# Reviewing a minibinder against HsaB

A tryptophan on one of the target's helices marked this site, with a lysine-and-proline loop just beyond it. The target was HsaB, the reductase subunit of a flavin-dependent monooxygenase from Alphaproteobacteria, and the binder had 92 residues. All structures and outcomes here are computed predictions, not measurements.

Target sequence: MLDNVPFDPRALRNAFGRFASGITVVSLTDDQDRPTGVTVSSFSSLSLDPPLCLFSLGKTQASRKWIESGAGFNVNILGHGQSAAAWQFAKPLEDKFEGLDWFPGRNGLPVIAGALCHFECTKWNLYDGGDHVIVVGHIEHFIEGDGDPLVFYRGKMATVAE

Starting binder: RRRRRRRRGRRRRRRRSPRSRRLERRFIRVLRRFLGSDDEELRENIREIIEFLEEADDAEEFIEFGWDFLDFLSQHGSEEIDELEELLRELQ

In silico complex, binder last:
């Protein structure tokens, strides 16, 4: 039987950072139908049939309530030239879309122009994940673009070397 | 550079205690360590985040802004991120 030894949170966080990820912005509307979003590095594919994806969101995250109460959301996979967008959605801005090119998707929710891909989702289910909530989305529509990804590795934004 | 308007909190304001002000100053001081980075984009964004935090109306707004920022970085962080999280928890 393994002992339940407490981990140093710093060591565990550093270990998680060894796994490189892409960066996404989850975009939707607030309770006044204004565009909003949140930067997320935990996106993953889940299922092809039904078509599902997931991400996790901190329970303290201000945008959590819109994801939990809303009908849907979009997931925008950022390209390597979009690090400014990644920062913008991590700030407490009144208008998180200020200065960004965006357009409404088929679901009427915001899409960030120039993304490598976006998924238009309805909410499939929510699961407790400790200090995070796991959000599962059913993919209703998606559009692929071109380019290299914005990569998150050990707390830094980077790109893929050729 | 034009300053962008911050999101206003929707919670009732609470008075800041001397302890809260001290913790907030420590939080900002730890954030300033990132200004020593050779990453220009990181430095620029950290300066803007510090400006938002310095203009927070009360401790609750400060905490909300801090968690929004840290959620982006917390799972891939550094010693600074660990210290920032601890300070936010102490503020709560």
């Amino acid at each position: 039987m393994l002992d339940n030894v407490p981990f140093d949170p710093r060591a565990l966080r550093n270990a998680f950072g060894r796994f490189a990820s892409g960066i996404t912005v989850v975009s939707l509307t607030d309770d006044q139908d204004r565009p909003t979003g949140v930067t997320v590095s935990s996106f993953s594919s889940l299922s092809l049939d039904p078509p599902l994806c997931l991400f996790s969101l901190g329970k303290t995250q201000a945008s959590r309530k819109w994801i939990e109460s809303g009908a849907g959301f979009n997931v925008n996979i950022l390209g390597h030239g979009q690090s400014a967008a990644a920062w913008q959605f991590a700030k407490p801005l009144e208008d998180k879309f200020e200065g960004l090119d965006w357009f409404p998707g088929r679901n009427g929710l915001p899409v960030i122009a120039g993304a490598l891909c976006h998924f238009e989702c309805t909410k499939w289910n929510l699961y407790d994940g400790g200090d995070h909530v796991i959000v599962v989305g059913h993919i209703e529509h998606f559009i692929e673009g071109d380019g290299d990804p914005l990569v998150f590795y050990r707390g830094k934004m980077a790109t893929v070397a050729e | 550079r034009r300053r962008r308007r911050r999101r206003r909190g929707r919670r009732r304001r609470r008075r800041r205690s001397p302890r809260s002000r001290r913790l907030e100053r420590r939080f900002i001081r730890v954030l300033r360590r990132f200004l020593g980075s050779d990453d220009e984009e990181l430095r620029e964004n950290i300066r803007e985040i510090i400006e938002f935090l310095e203009e927070a109306d009360d401790a609750e707004e400060f905490i909300e802004f801090g968690w929004d920022f840290l959620d982006f970085l917390s799972q891939h962080g550094s010693e600074e991120i660990d210290e920032l999280e601890e300070l936010l928890r102490e503020l709560q």

Initially, binder helix 2 lay against the target's Trp87 and Lys91, helix 3 set its Phe72 among several target side chains, and helix 4 offered acids to the target's Arg13. Each step was compared with the current lead, the best design up to then.

## 1. Positions 45, 49 and 71

Swapping asparagine 45 to glutamine, isoleucine 49 to asparagine and aspartate 71 to glutamate was predicted to weaken binding greatly. Binder Ile49 had packed against target Trp87 and Lys91, whereas polar Asn49 only grazed the surface, a plausible cost. The binder's Gln45 still hydrogen-bonded to Lys91, while its Glu71 switched hydrogen-bond partners from target Gln61 to His132.

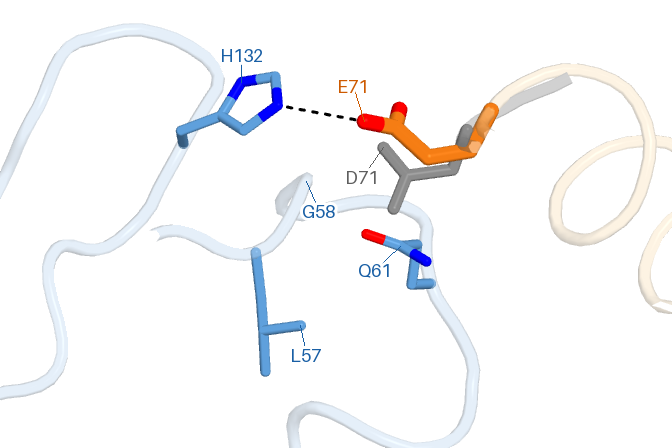
Aspartate 71 to glutamate (old side chain gray, new orange) near target Gln61 and His132 (blue). In every panel, a dashed line is a polar contact in that particular model; the text goes by what most predictions agree on, which may be fewer bonds.

## 2. Positions 10, 64 and 75

Arginine 10 to glutamate, glutamate 64 to leucine and glutamine 75 to asparagine brought a predicted loss. Binder Asn75 gained a hydrogen bond to target Ser41, and the other two made no steady contact. Binder Ile49 left target Trp87, perhaps outweighing the new bond.

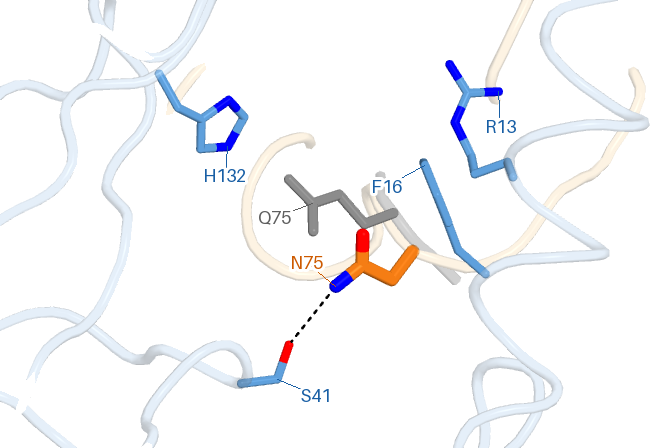
Glutamine 75 to asparagine, with target Phe16, Ser41 and His132.

## 3. Positions 64 and 65

With glutamate 64 to proline and phenylalanine 65 to isoleucine, the design was inferior by the score. Binder Ile65 retained the packing on target Pro92, and position 64 lost only a glancing contact. Proline may instead have disturbed helix 3, since it lacks a backbone hydrogen-bond donor.

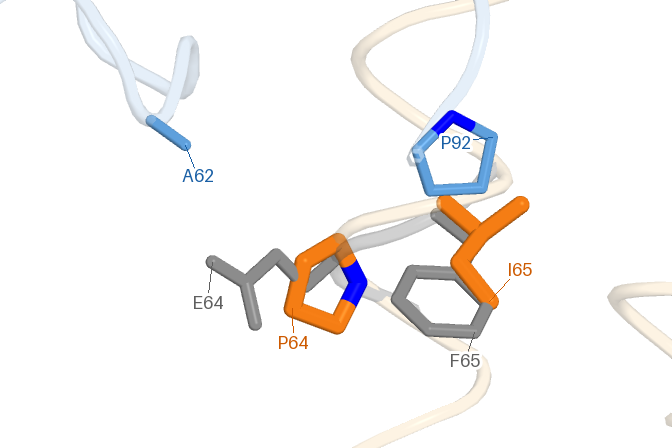
Glutamate 64 to proline and phenylalanine 65 to isoleucine, near target Ala62 and Pro92.

## 4. Positions 41, 64 and 69

Glutamate 41 to aspartate, glutamate 64 to lysine and phenylalanine 69 to isoleucine were together predicted to weaken binding. The shorter Asp41 lost the binder's hydrogen bond to target Ser83. Binder positions 41, 49 and 69 all stopped packing on target Trp87, probably leaving its ring less covered.

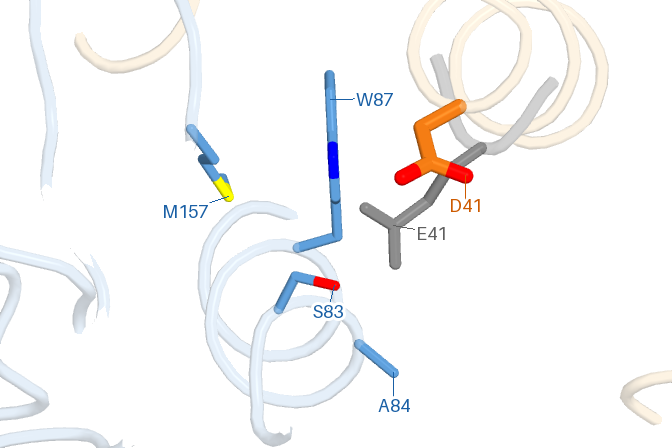
Glutamate 41 to aspartate, beside target Ser83 and Trp87.

## 5. Positions 6, 41 and 71

A variant with arginine 6 to lysine, glutamate 41 to aspartate and aspartate 71 to glutamine was predicted to bind worse. Binder Lys6 reached target Glu94, and binder Gln71 bonded to the target's Gly58 backbone. Binder Asp41 hydrogen-bonded to target Trp87 but again missed Ser83, suggesting that glutamate's length mattered.

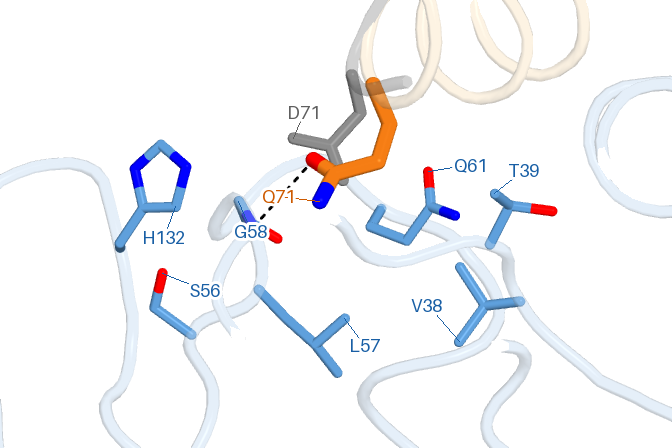
Aspartate 71 to glutamine, near target Gly58, Gln61 and His132.

## 6. Positions 71 and 82

Aspartate 71 to glutamate with aspartate 82 to methionine left predicted binding about level, so the current lead stayed. Binder Glu71 again bonded to target His132. Binder Met82 gave up a salt bridge to target Arg13 but packed on Pro9 and Arg10. Glu71's apparent tolerance here points to the helix 2 swaps as the likelier trouble in step 1.

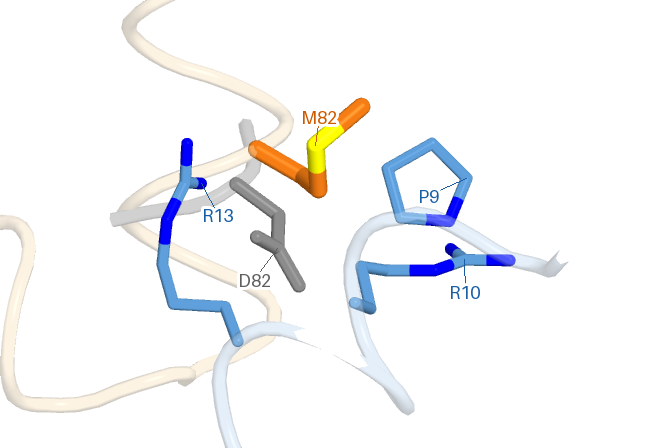
Aspartate 82 to methionine, with target Pro9, Arg10 and Arg13.

## 7. Positions 7, 45 and 52

Arginine 7 to glycine, asparagine 45 to lysine and phenylalanine 52 to tyrosine caused a large predicted loss. The binder could not be placed reliably, so no new contacts could be read. Its Asn45 had hydrogen-bonded to target Lys91, which a second lysine might repel.

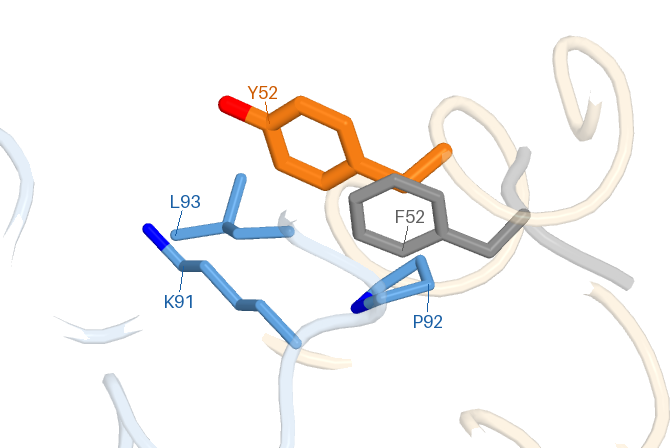
Phenylalanine 52 to tyrosine, with target Lys91, Pro92 and Leu93.

## 8. Positions 4 and 72

Arginine 4 to glutamine and phenylalanine 72 to tryptophan scored about the same as the current lead and were not kept. Binder Trp72 left target Ala86 and Trp87 but reached Ile23, Val40 and Phe152, so the pocket apparently had room for a larger ring. Binder Gln4 only brushed the target.

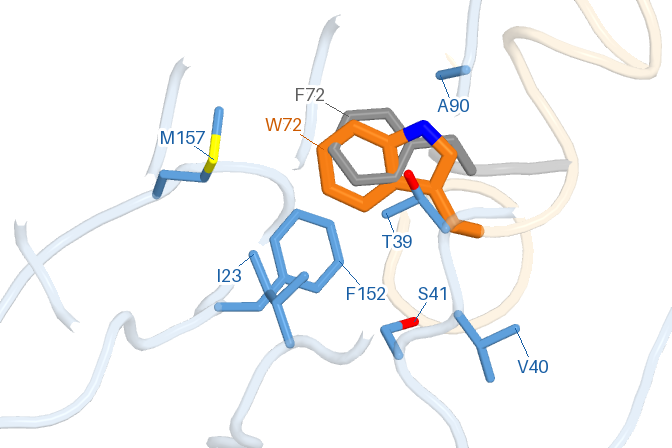
Phenylalanine 72 to tryptophan, among target Ile23, Thr39, Val40, Phe152 and Met157.

## 9. Positions 48 and 69

After glutamate 48 to tyrosine and phenylalanine 69 to valine, the design was far inferior by the score. Its position on the target was uncertain. The swaps removed the acid paired with target Lys91 and a ring that had rested on target Trp87; either could have mattered.

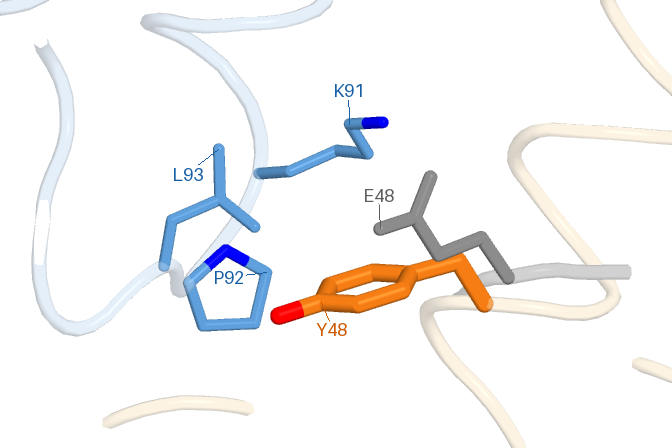
Glutamate 48 to tyrosine, with target Lys91, Pro92 and Leu93.

## 10. Positions 68 and 75

Aspartate 68 to glutamate and glutamine 75 to phenylalanine were predicted to strengthen binding, and this became the current lead. Binder Asp68 had bonded to the target's Ala62 backbone; the longer Glu68 instead packed on target Lys91 and Pro92 and formed a salt bridge with Lys96. Where binder Gln75 had made little contact, Phe75 packed on target Phe16 and His132 and made a backbone hydrogen bond with Gly17. Both charge pairing and aromatic packing may have helped.

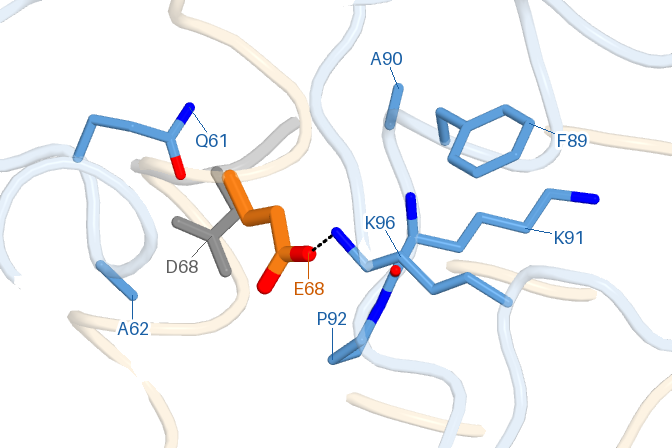
Aspartate 68 to glutamate, near target Ala62, Lys91, Pro92 and Lys96.

## 11. Positions 6, 41 and 75

A predicted loss followed arginine 6 to tyrosine, glutamate 41 to aspartate and phenylalanine 75 to isoleucine. Binder position 75 moved from target Phe16 and His132 to Phe152, and binder Asp41 again lost the bond to target Ser83. New packing by binder Tyr6 on target Pro92 and Leu93 apparently did not compensate.

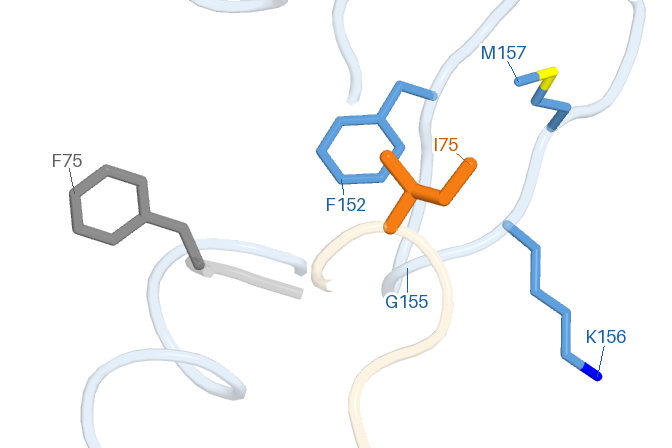
Phenylalanine 75 to isoleucine near target Phe152 and Gly155, with the old binder overlaid on the new pose.

## 12. Positions 67 and 72

Tryptophan 67 to leucine and phenylalanine 72 to glutamine were predicted to weaken binding. The pose shifted, and binder position 67 lost target Thr60. Binder Gln72 found backbone hydrogen bonds but abandoned target Phe152 and Met157, hydrophobic neighbors probably better served by a ring.

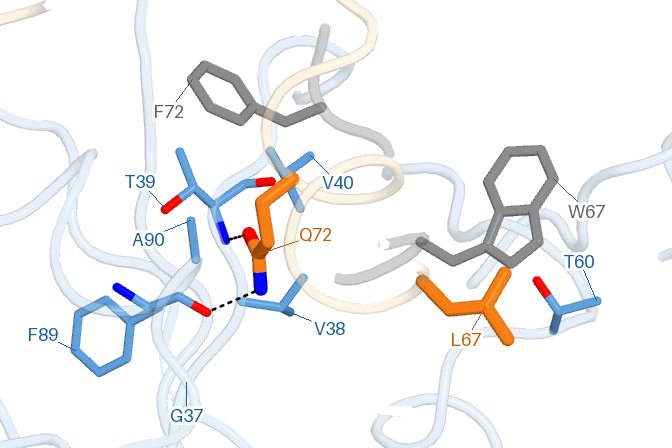
Tryptophan 67 to leucine and phenylalanine 72 to glutamine, with target Thr39, Thr60, Phe89 and Ala90.

## 13. Positions 52, 57 and 68

Combining phenylalanine 52 to tyrosine, aspartate 57 to glutamate and glutamate 68 to aspartate gave a design inferior by the score. Binder Tyr52 kept its packing, and position 57 stayed off the target. Binder Asp68 returned to target Ala62 and lost the Lys96 salt bridge, consistent with a need for glutamate's reach.

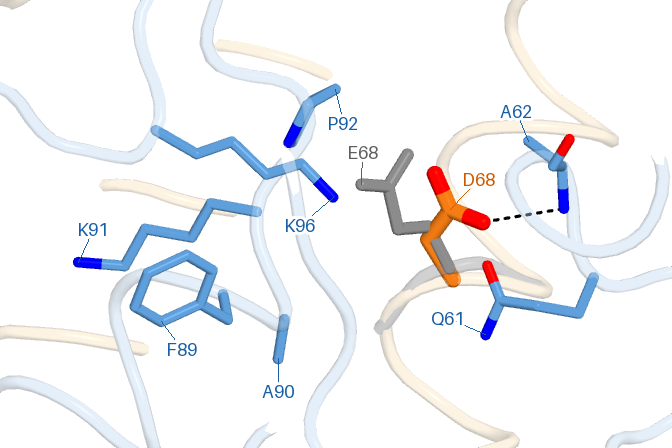
Glutamate 68 to aspartate, near target Ala62, Lys91 and Lys96.

## 14. Positions 6, 49 and 82

With arginine 6 to aspartate, isoleucine 49 to glycine and aspartate 82 to phenylalanine, the design was predicted to bind far worse. The pose shifted, binder Asp6 lost target Glu94, and binder Phe82 left target Arg10 and Arg13 for Pro9. Binder Gly49 had no side chain to cover target Trp87 and Lys91, echoing step 1, and may also have loosened helix 2.

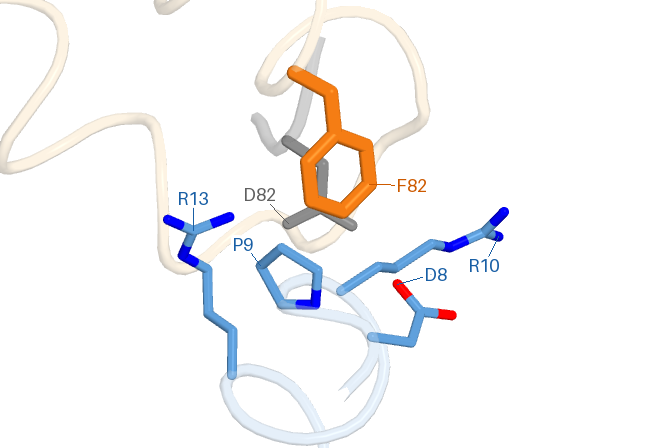
Aspartate 82 to phenylalanine, with target Pro9, Arg10 and Arg13.

## 15. Positions 4, 82 and 85

Arginine 4 to lysine, aspartate 82 to valine and glutamate 85 to aspartate yielded a predicted gain and became the current lead. Binder Lys4 gained a backbone hydrogen bond with target Glu94. Binder Val82 lost a salt bridge but still packed on target Arg10 and Arg13, whose aliphatic stems can suit a nonpolar partner. Binder Asp85 preserved its position's salt bridge to Arg13 and added packing. No swap could be credited alone.

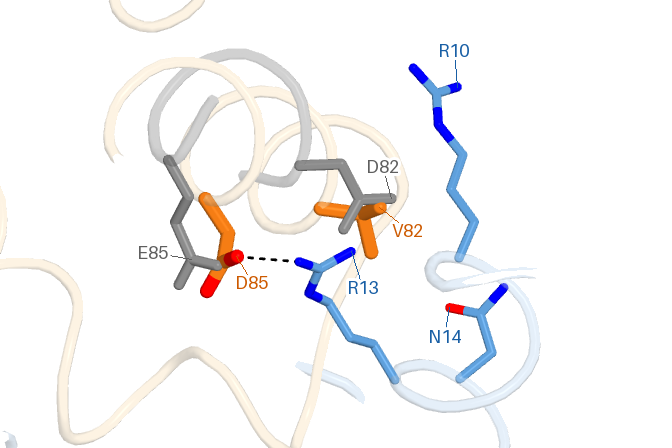
Aspartate 82 to valine and glutamate 85 to aspartate, beside target Arg10 and Arg13.

## 16. Positions 65, 67 and 76

Phenylalanine 65 to aspartate, tryptophan 67 to phenylalanine and histidine 76 to methionine were predicted to weaken binding. Binder positions 65 and 67 kept their partners, target Pro92 and Thr60. Binder Met76 lost histidine's packing on target Gly17 and Phe152 and its hydrogen bonds to the Phe19 and Gly155 backbones, a likely contributor.

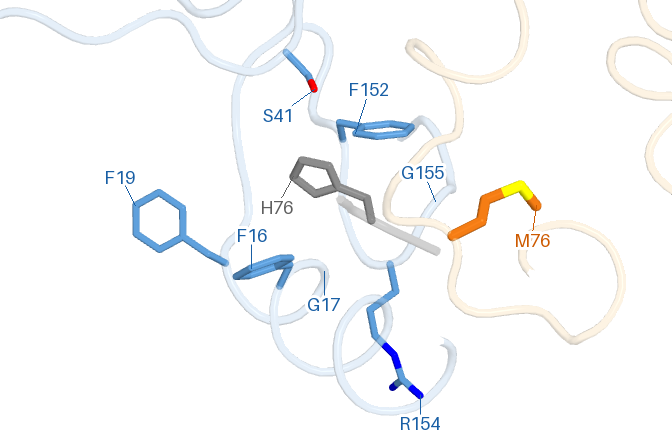
Histidine 76 to methionine, among target Gly17, Phe19, Phe152 and Gly155.

## 17. Positions 48, 63 and 67

Glutamate 48 to aspartate, isoleucine 63 to valine and tryptophan 67 to phenylalanine produced a large predicted loss. Binder Asp48 kept the salt bridge to target Lys91, Phe67 still met target Thr60, and position 63 stayed off the interface. Binder Ile49 and Arg6 lost some packing, but the contacts did not explain so large a drop.

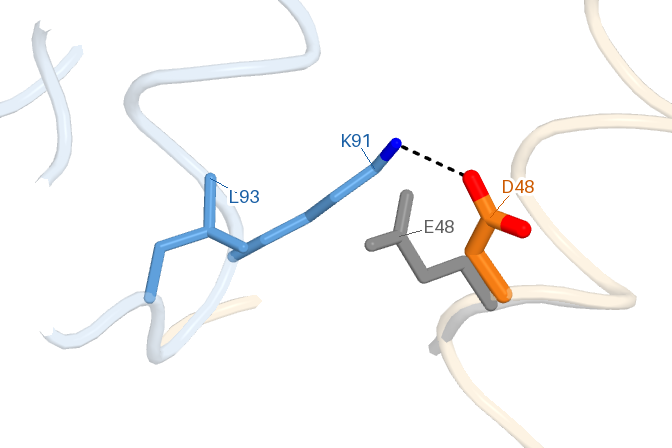
Glutamate 48 to aspartate, beside target Lys91 and Leu93.

## What the predictions favor

The best design came from step 15 and carried the five swaps of steps 10 and 15. It was predicted to bind far better than the start, with a confidently modelled interface.

Final binder: RRRKRRRRGRRRRRRRSPRSRRLERRFIRVLRRFLGSDDEELRENIREIIEFLEEADDAEEFIEFGWEFLDFLSFHGSEEIVELDELLRELQ

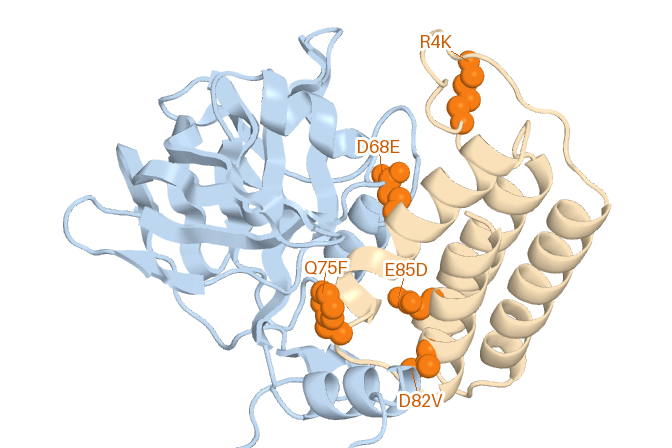
The final complex, with the target pale blue, the binder pale orange and side chains that differ from the start as orange spheres.

Because swaps came in groups, individual preferences remain inferences. Around target Trp87 and Lys91, the predictions favored hydrophobic cover from binder Ile49 and Phe69, hydrogen bonds from Glu41 and Asn45, and a salt bridge from Glu48. They also favored a binder glutamate at 68 to reach target Lys96, an aromatic ring at 72 against target Phe152 and Met157, Phe75 against target Phe16, and His76 bonding to the target backbone. Beside target Arg10 and Arg13, they favored a compact nonpolar residue at binder 82 with an acid at 85.

The predictions argued against designs that shortened the binder's glutamates at 41, 48 or 68, put asparagine or glycine at 49, replaced the rings at 69, 72 or 75 with nonaromatic side chains, or placed lysine at 45, facing target Lys91.